The target was an elongation factor EFG domain-containing protein from Ecdysozoa, represented here by what may be a single domain.

Target sequence: MGKWQVLEPIMNVEVSCPSEYQGELIGQVSRRNGVLISTDDSNNWFTINAEVPLNDMFGFATELRSSTQGKGDYTMEYCRYSPARADLTQHLIEQYNQQLEANRLMKKKNK

The site spanned helical stretches around Leu54–Thr62 and Leu88–Gln99, strand residues including Leu7, Met76 and Tyr81, and loop residues such as Trp4 and Phe58. The starting design, an 83-residue minibinder, met it with two helices.

Starting binder: HHHHDEEELEEEIEIVILNQDYYQRQQQQQLNRLRRLLREAKKSGASPEEIRRIEAEIAEYESLLQMMPRIHEEKMKRIREQQ

Predicted complex (target, then binder):
């Protein structure tokens, strides 16, 4: 469909940990398709402010706690909807089209 | 002359609905997997610390899955108000 716009919710995430774990935090945020807004490193504490898709936040608390020896913490708030990445968009459009075709076949059999 | 607004509203509504279904199905599958993992860990005699860790991840998934409908409903209200 040429006029489809697939959107996904984006979360504003603030993550902190002792500075010795900063590489771990940056890596985790990057792997979750996060966009770094700012960082702060003071008093041996490292804090990231990032925007991360909600779908990519699942499991983050457990990974953060495990990789920081339980010392990392985070908060998040809904920010906005934004266009989904192209690969996700294509996948969702294909799933939707498959569902429409299945519904057409079911209606044809019942008539 | 121009009926641009009507077509844009229809596209936005379809997009939001599809996006919610995708998120809910994907993360519900992961939550079901975590619940199975918890049962197996209890049967195998996993430590209380491992049990609590799995339970915490389940609670995270449940909290996020409860949040998704609220965010979606807020977006749908904005779309309907623009119609």
């Amino acid at each position: 469909m040429g006029k489809w716009q697939v959107l996904e919710p984006i979360m504003n995430v603030e993550v902190s940990c002792p500075s010795e774990y900063q590489g771990e935090l940056i890596g985790q945020v990057s792997r979750r398709n996060g966009v770094l807004i700012s960082t702060d490193d003071s008093n041996n504490w490292f804090t990231i402010n990032a925007e991360v898709p909600l779908n990519d936040m699942f499991g983050f608390a457990t990974e953060l706690r495990s990789s920081t020896q339980g010392k990392g913490d985070y908060t998040m708030e809904y920010c906005r909807y934004s266009p989904a990445r192209a690969d996700l968009t294509q996948h969702l459009i294909e799933q939707y089209n498959q569902q429409l075709e299945a519904n057409r076949l079911m209606k044809k059999k019942n008539k | 002359h121009h009926h641009h607004d009507e077509e844009e509203l229809e596209e936005e509504i379809e997009i939001v609905i599809l996006n919610q279904d995708y998120y809910q199905r994907q993360q519900q599958q992961q939550l079901n997997r975590l619940r199975r993992l918890l049962r197996e860990a209890k049967k195998s005699g996993a430590s209380p610390e491992e049990i609590r860790r799995i339970e915490a991840e389940i609670a995270e998934y449940e909290s996020l899955l409860q949040m998704m409908p609220r965010i979606h409903e807020e977006k749908m209200k904005r779309i309907r108000e623009q119609q």

Each round altered the reference, the best design up to that point. All structures and binding outcomes described here were computed, not measured.

## Round 1: position 67

The mutation p.Met67Phe replaced a residue on the binder's second helix that rested against target Met76. The variant ranked far lower and could not be placed confidently on the target. A rigid ring may not fit where flexible methionine did.

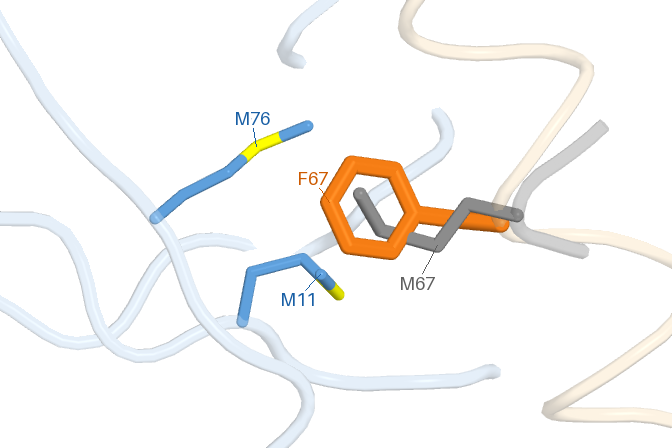
The p.Met67Phe site, with the old side chain in gray, the new in orange, and target Met11 and Met76 in blue. Throughout, dashed lines are the polar contacts of just the one model drawn; the text counts only contacts that most of the models share.

## Round 2: position 68

The neighboring binder residue, which lay against target Leu54 and Phe58, was changed by p.Met68Leu. The modelled interface deteriorated sharply, leaving no reliable pose. Leucine is also hydrophobic, so methionine's longer, unbranched shape probably mattered.

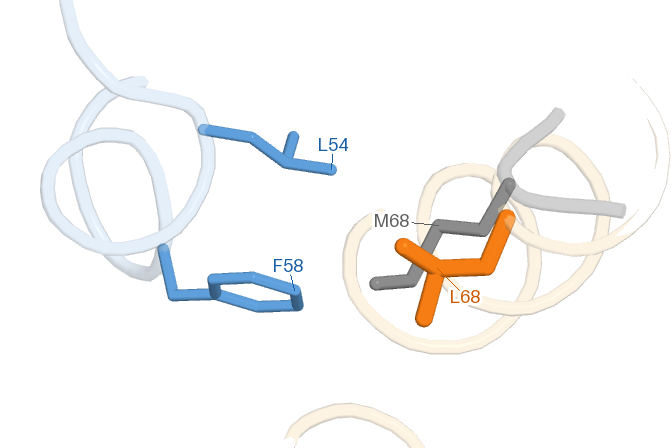
The mutation p.Met68Leu beside target Leu54 and Phe58.

## Round 3: position 19

On the binder's first helix, p.Asn19Ala removed an amide that hydrogen-bonded to the backbone of target Leu7 and touched Glu8. This was predicted to strengthen binding, and the variant became the reference. Alanine only grazed target Val6, Leu7 and Leu92; a small, helix-favoring residue may have suited these nonpolar surroundings better.

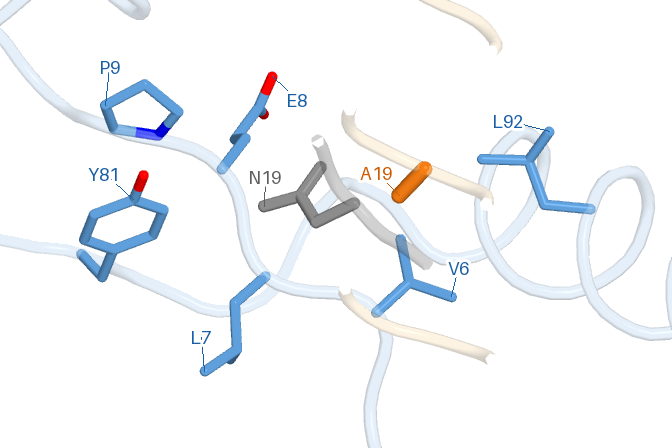
The mutation p.Asn19Ala among target Val6, Leu7, Glu8 and Leu92.

## Round 4: position 8

The mutation p.Glu8Arg reversed the charge of a first-helix residue with no persistent target contact. The ranking was essentially unchanged, and the reference was kept. Arginine merely brushed target Lys3, suggesting a peripheral position.

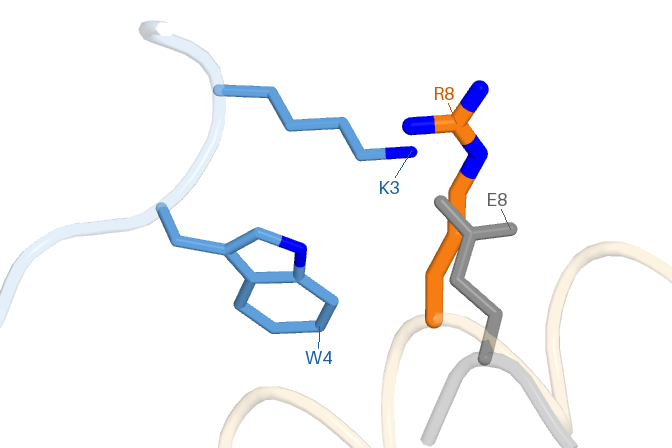
The mutation p.Glu8Arg near target Lys3 and Trp4.

## Round 5: position 60

The second-helix glutamate replaced in p.Glu60Ile formed hydrogen bonds to the target backbone at Gly59, Phe60 and Ala61, and to Thr62. The change was computed to be highly unfavorable, and no dependable pose emerged. The carboxylate probably capped exposed backbone amides at the start of a target helix, which isoleucine cannot do.

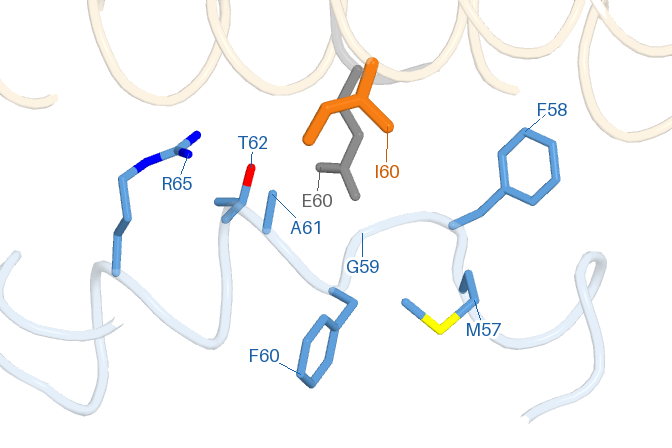
The p.Glu60Ile variant overlaid on the reference pose, beside target Gly59 through Thr62.

## Round 6: position 75

Farther along that helix, p.Lys75Ile replaced a lysine lying against target Tyr81. The variant ranked lower. Isoleucine touched target Tyr78 and Tyr81, but binder Ile71 lost its contact with Tyr81, so the branched side chain may have disturbed neighboring packing.

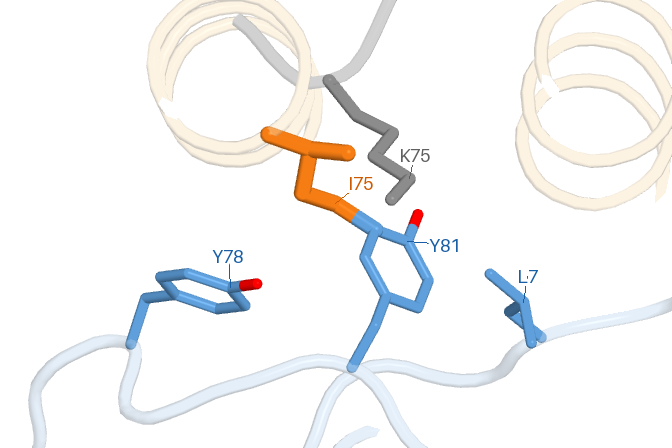
The mutation p.Lys75Ile with target Tyr78 and Tyr81.

## Round 7: position 65

The mutation p.Leu65Lys introduced a charge where the binder's second helix met target Phe58. Binding was predicted to weaken greatly. Lysine made no lasting target contact, which probably deprived the aromatic ring of part of its hydrophobic cover.

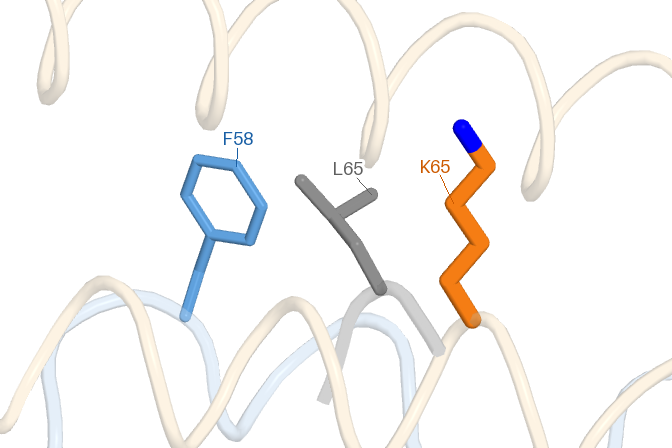
The mutation p.Leu65Lys next to target Phe58.

## Round 8: position 71

In p.Ile71Val, a binder side chain nestled among target Met11, Tyr78 and Tyr81 was shortened by one carbon. The modelled interface deteriorated markedly. Valine touched target Pro9 and Tyr78 but no longer Met11 or Tyr81, apparently underfilling the space.

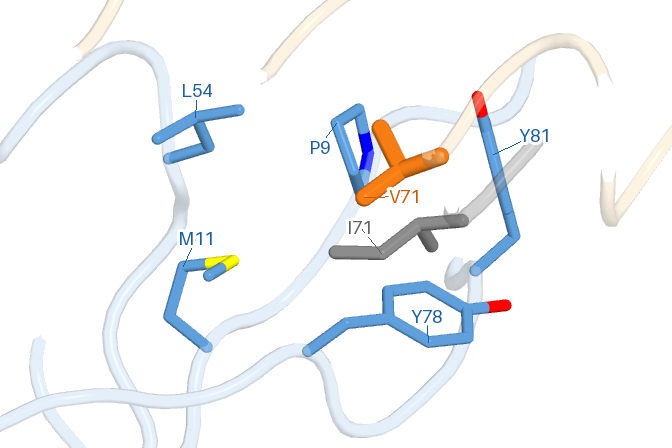
The mutation p.Ile71Val among target Pro9, Met11, Tyr78 and Tyr81.

## Round 9: position 15

The same shortening on the first helix, p.Ile15Val, affected a residue contacting target Trp4 and Tyr96. The variant ranked about level with the reference, which was retained. Valine kept Trp4 and lost Tyr96, while its backbone hydrogen-bonded to that of target Lys3 and Gln5, perhaps in compensation.

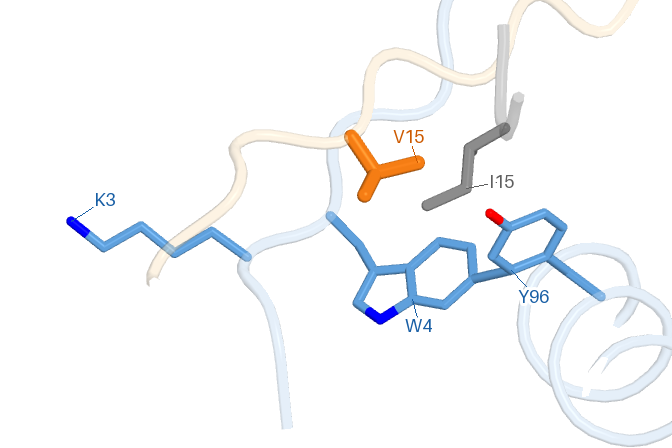
The mutation p.Ile15Val near target Lys3, Trp4 and Tyr96, with the earlier binder overlaid on the new pose.

## Round 10: position 57

The mutation p.Glu57Arg reversed the charge of a second-helix residue resting on target Thr62. It was computed to be roughly neutral and was not adopted. Arginine maintained the contact, suggesting that either charge could serve.

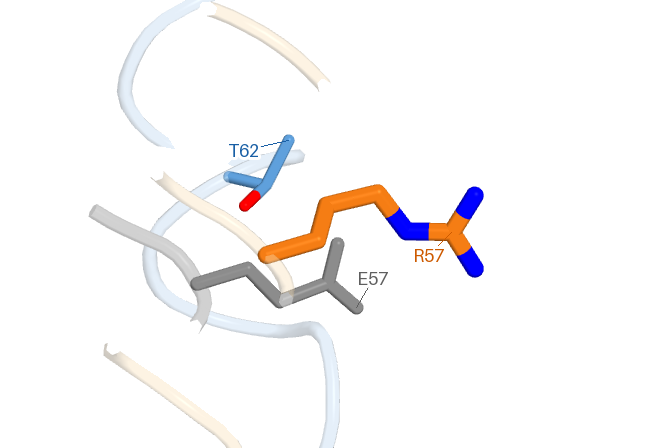
The mutation p.Glu57Arg beside target Thr62.

## Round 11: position 19

With p.Ala19Lys, a long, charged side chain replaced the binder alanine that lightly touched target Val6, Leu7 and Leu92. This variant ranked much lower. Lysine found no stable partner on the target, consistent with a confined, nonpolar spot better suited to alanine than to either lysine or asparagine.

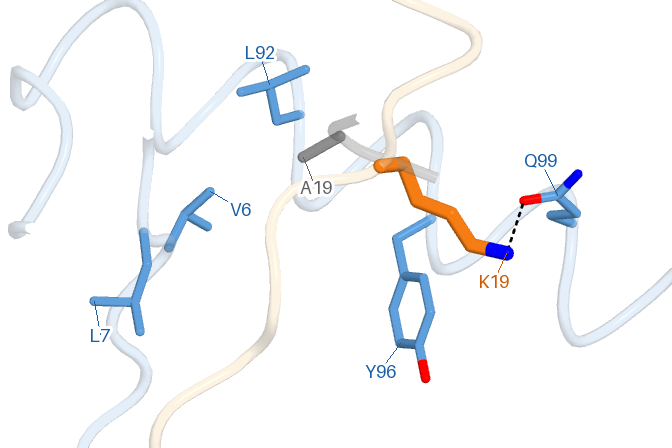
The mutation p.Ala19Lys near target Val6, Leu7 and Leu92.

## Round 12: position 57

The mutation p.Glu57Asp shortened the binder glutamate adjoining target Thr62 while preserving its charge. It was predicted to weaken binding. Yet aspartate kept the contact and added a hydrogen bond to Thr62, and binder Tyr22 gained contact with target Gln95. These contacts did not explain the decline, although aspartate favors helices less than glutamate or arginine does.

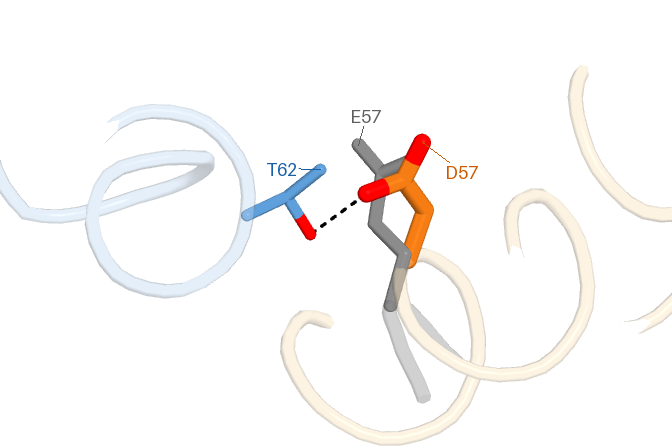
The mutation p.Glu57Asp beside target Thr62.

## Round 13: positions 11 and 16

The paired mutations p.Glu11His/p.Val16Ile altered the first helix, where Glu11 skimmed target Leu100 and Arg104, and Val16 skimmed target Gln5. The modelled interface improved, and both were carried into the new reference. Histidine settled against target Trp4, and isoleucine reached target Leu7. Fuller packing was a plausible cause, but neither mutation was tested alone.

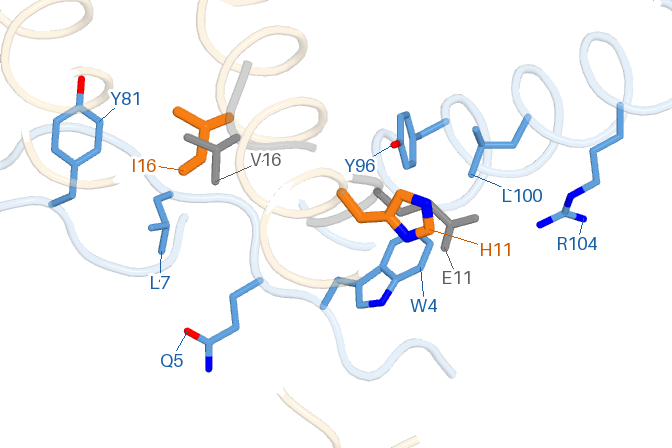
The pair p.Glu11His/p.Val16Ile with target Trp4, Gln5, Leu7, Leu100 and Arg104.

## Round 14: positions 2 and 27

Another first-helix pair, p.His2Tyr/p.Gln27Phe, replaced a histidine without regular target contact and a glutamine that touched target Phe58 and hydrogen-bonded to both the backbone and side chain of Asn55. Together they were computed to be strongly unfavorable, and the binder's placement became uncertain. Loss of the glutamine's hydrogen bonds was a likely cause, though the effects could not be separated.

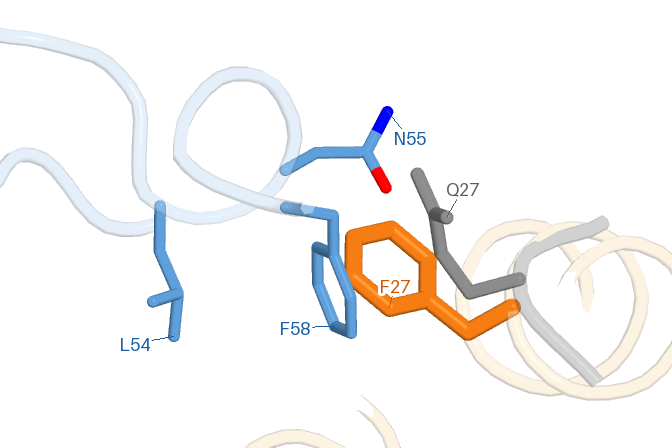
The mutation p.Gln27Phe near target Leu54, Asn55 and Phe58, with the variant overlaid on the reference pose.

## Round 15: position 75

The mutation p.Lys75Glu made the binder residue against target Tyr81 acidic. The design ranked lower, although glutamate retained that contact and hydrogen-bonded to target Tyr78. Since isoleucine had also fared worse, lysine's long chain and positive charge may have best suited the aromatic ring.

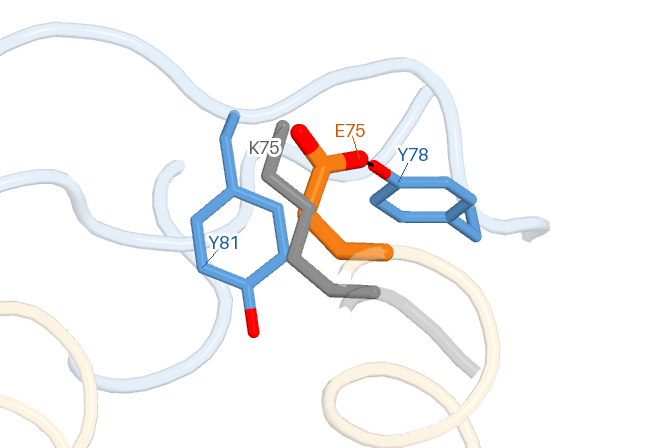
The mutation p.Lys75Glu with target Tyr78 and Tyr81.

## Round 16: position 23

In p.Tyr23His, a smaller ring replaced a first-helix tyrosine that hydrogen-bonded to target Glu8 and lay against Glu8, Asn55 and Leu88. Binding was predicted to strengthen, making this the reference. Histidine gave up Glu8, kept the other contacts and hydrogen-bonded to Asn55. Binder His11 gained a hydrogen bond to target Tyr96, and binder Tyr22 met target His91. Meanwhile, binder Ile16 lost target Leu7, and binder Gln27 lost its bond to the Asn55 side chain. The smaller ring may have let the helix reseat slightly.

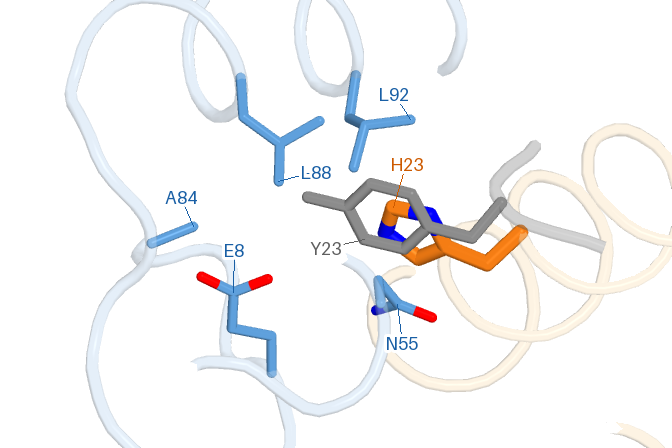
The mutation p.Tyr23His among target Glu8, Asn55 and Leu88.

## The final design

The best design overall carried p.Glu11His/p.Val16Ile/p.Asn19Ala/p.Tyr23His, all on the first helix. It ranked far higher than the start, and its interface was predicted with confidence.

Final binder: HHHHDEEELEHEIEIIILAQDYHQRQQQQQLNRLRRLLREAKKSGASPEEIRRIEAEIAEYESLLQMMPRIHEEKMKRIREQQ

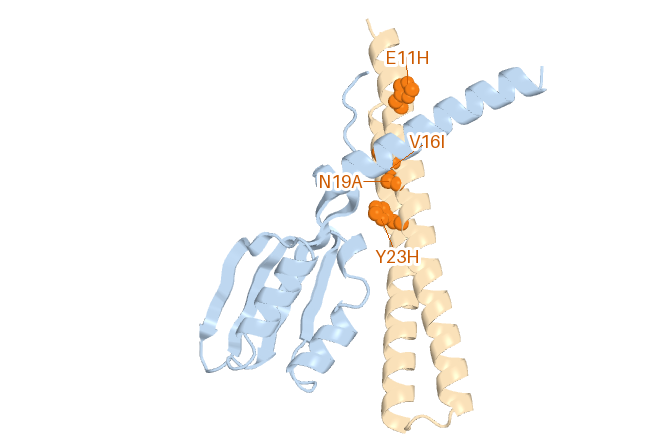
The final complex, with the target in pale blue, the binder in pale orange and the side chains differing from the start as orange spheres.

On the binder's second helix, the predictions favored closely fitted hydrophobic side chains: Leu65 and Met68 against target Phe58, Met67 against target Met76, and Ile71 among target Met11, Tyr78 and Tyr81. They also favored the carboxylate of binder Glu60 at the target backbone around Gly59–Thr62, binder Lys75 against target Tyr81, and a long side chain of either charge at binder position 57.

On the first helix, they favored a small nonpolar residue at position 19 and hydrogen-bonding partners for target Asn55, supplied by His23 and probably Gln27. Binder His11, Ile15, Leu18 and Tyr22 covered the region from target Trp4 to the helix bearing Leu92 and Tyr96, with valine tolerated at position 15. The predictions argued against removing the Glu60 carboxylate, placing lysine at binder position 19 or 65, shortening position 57 to aspartate, and reshaping the second helix's hydrophobic residues, even conservatively.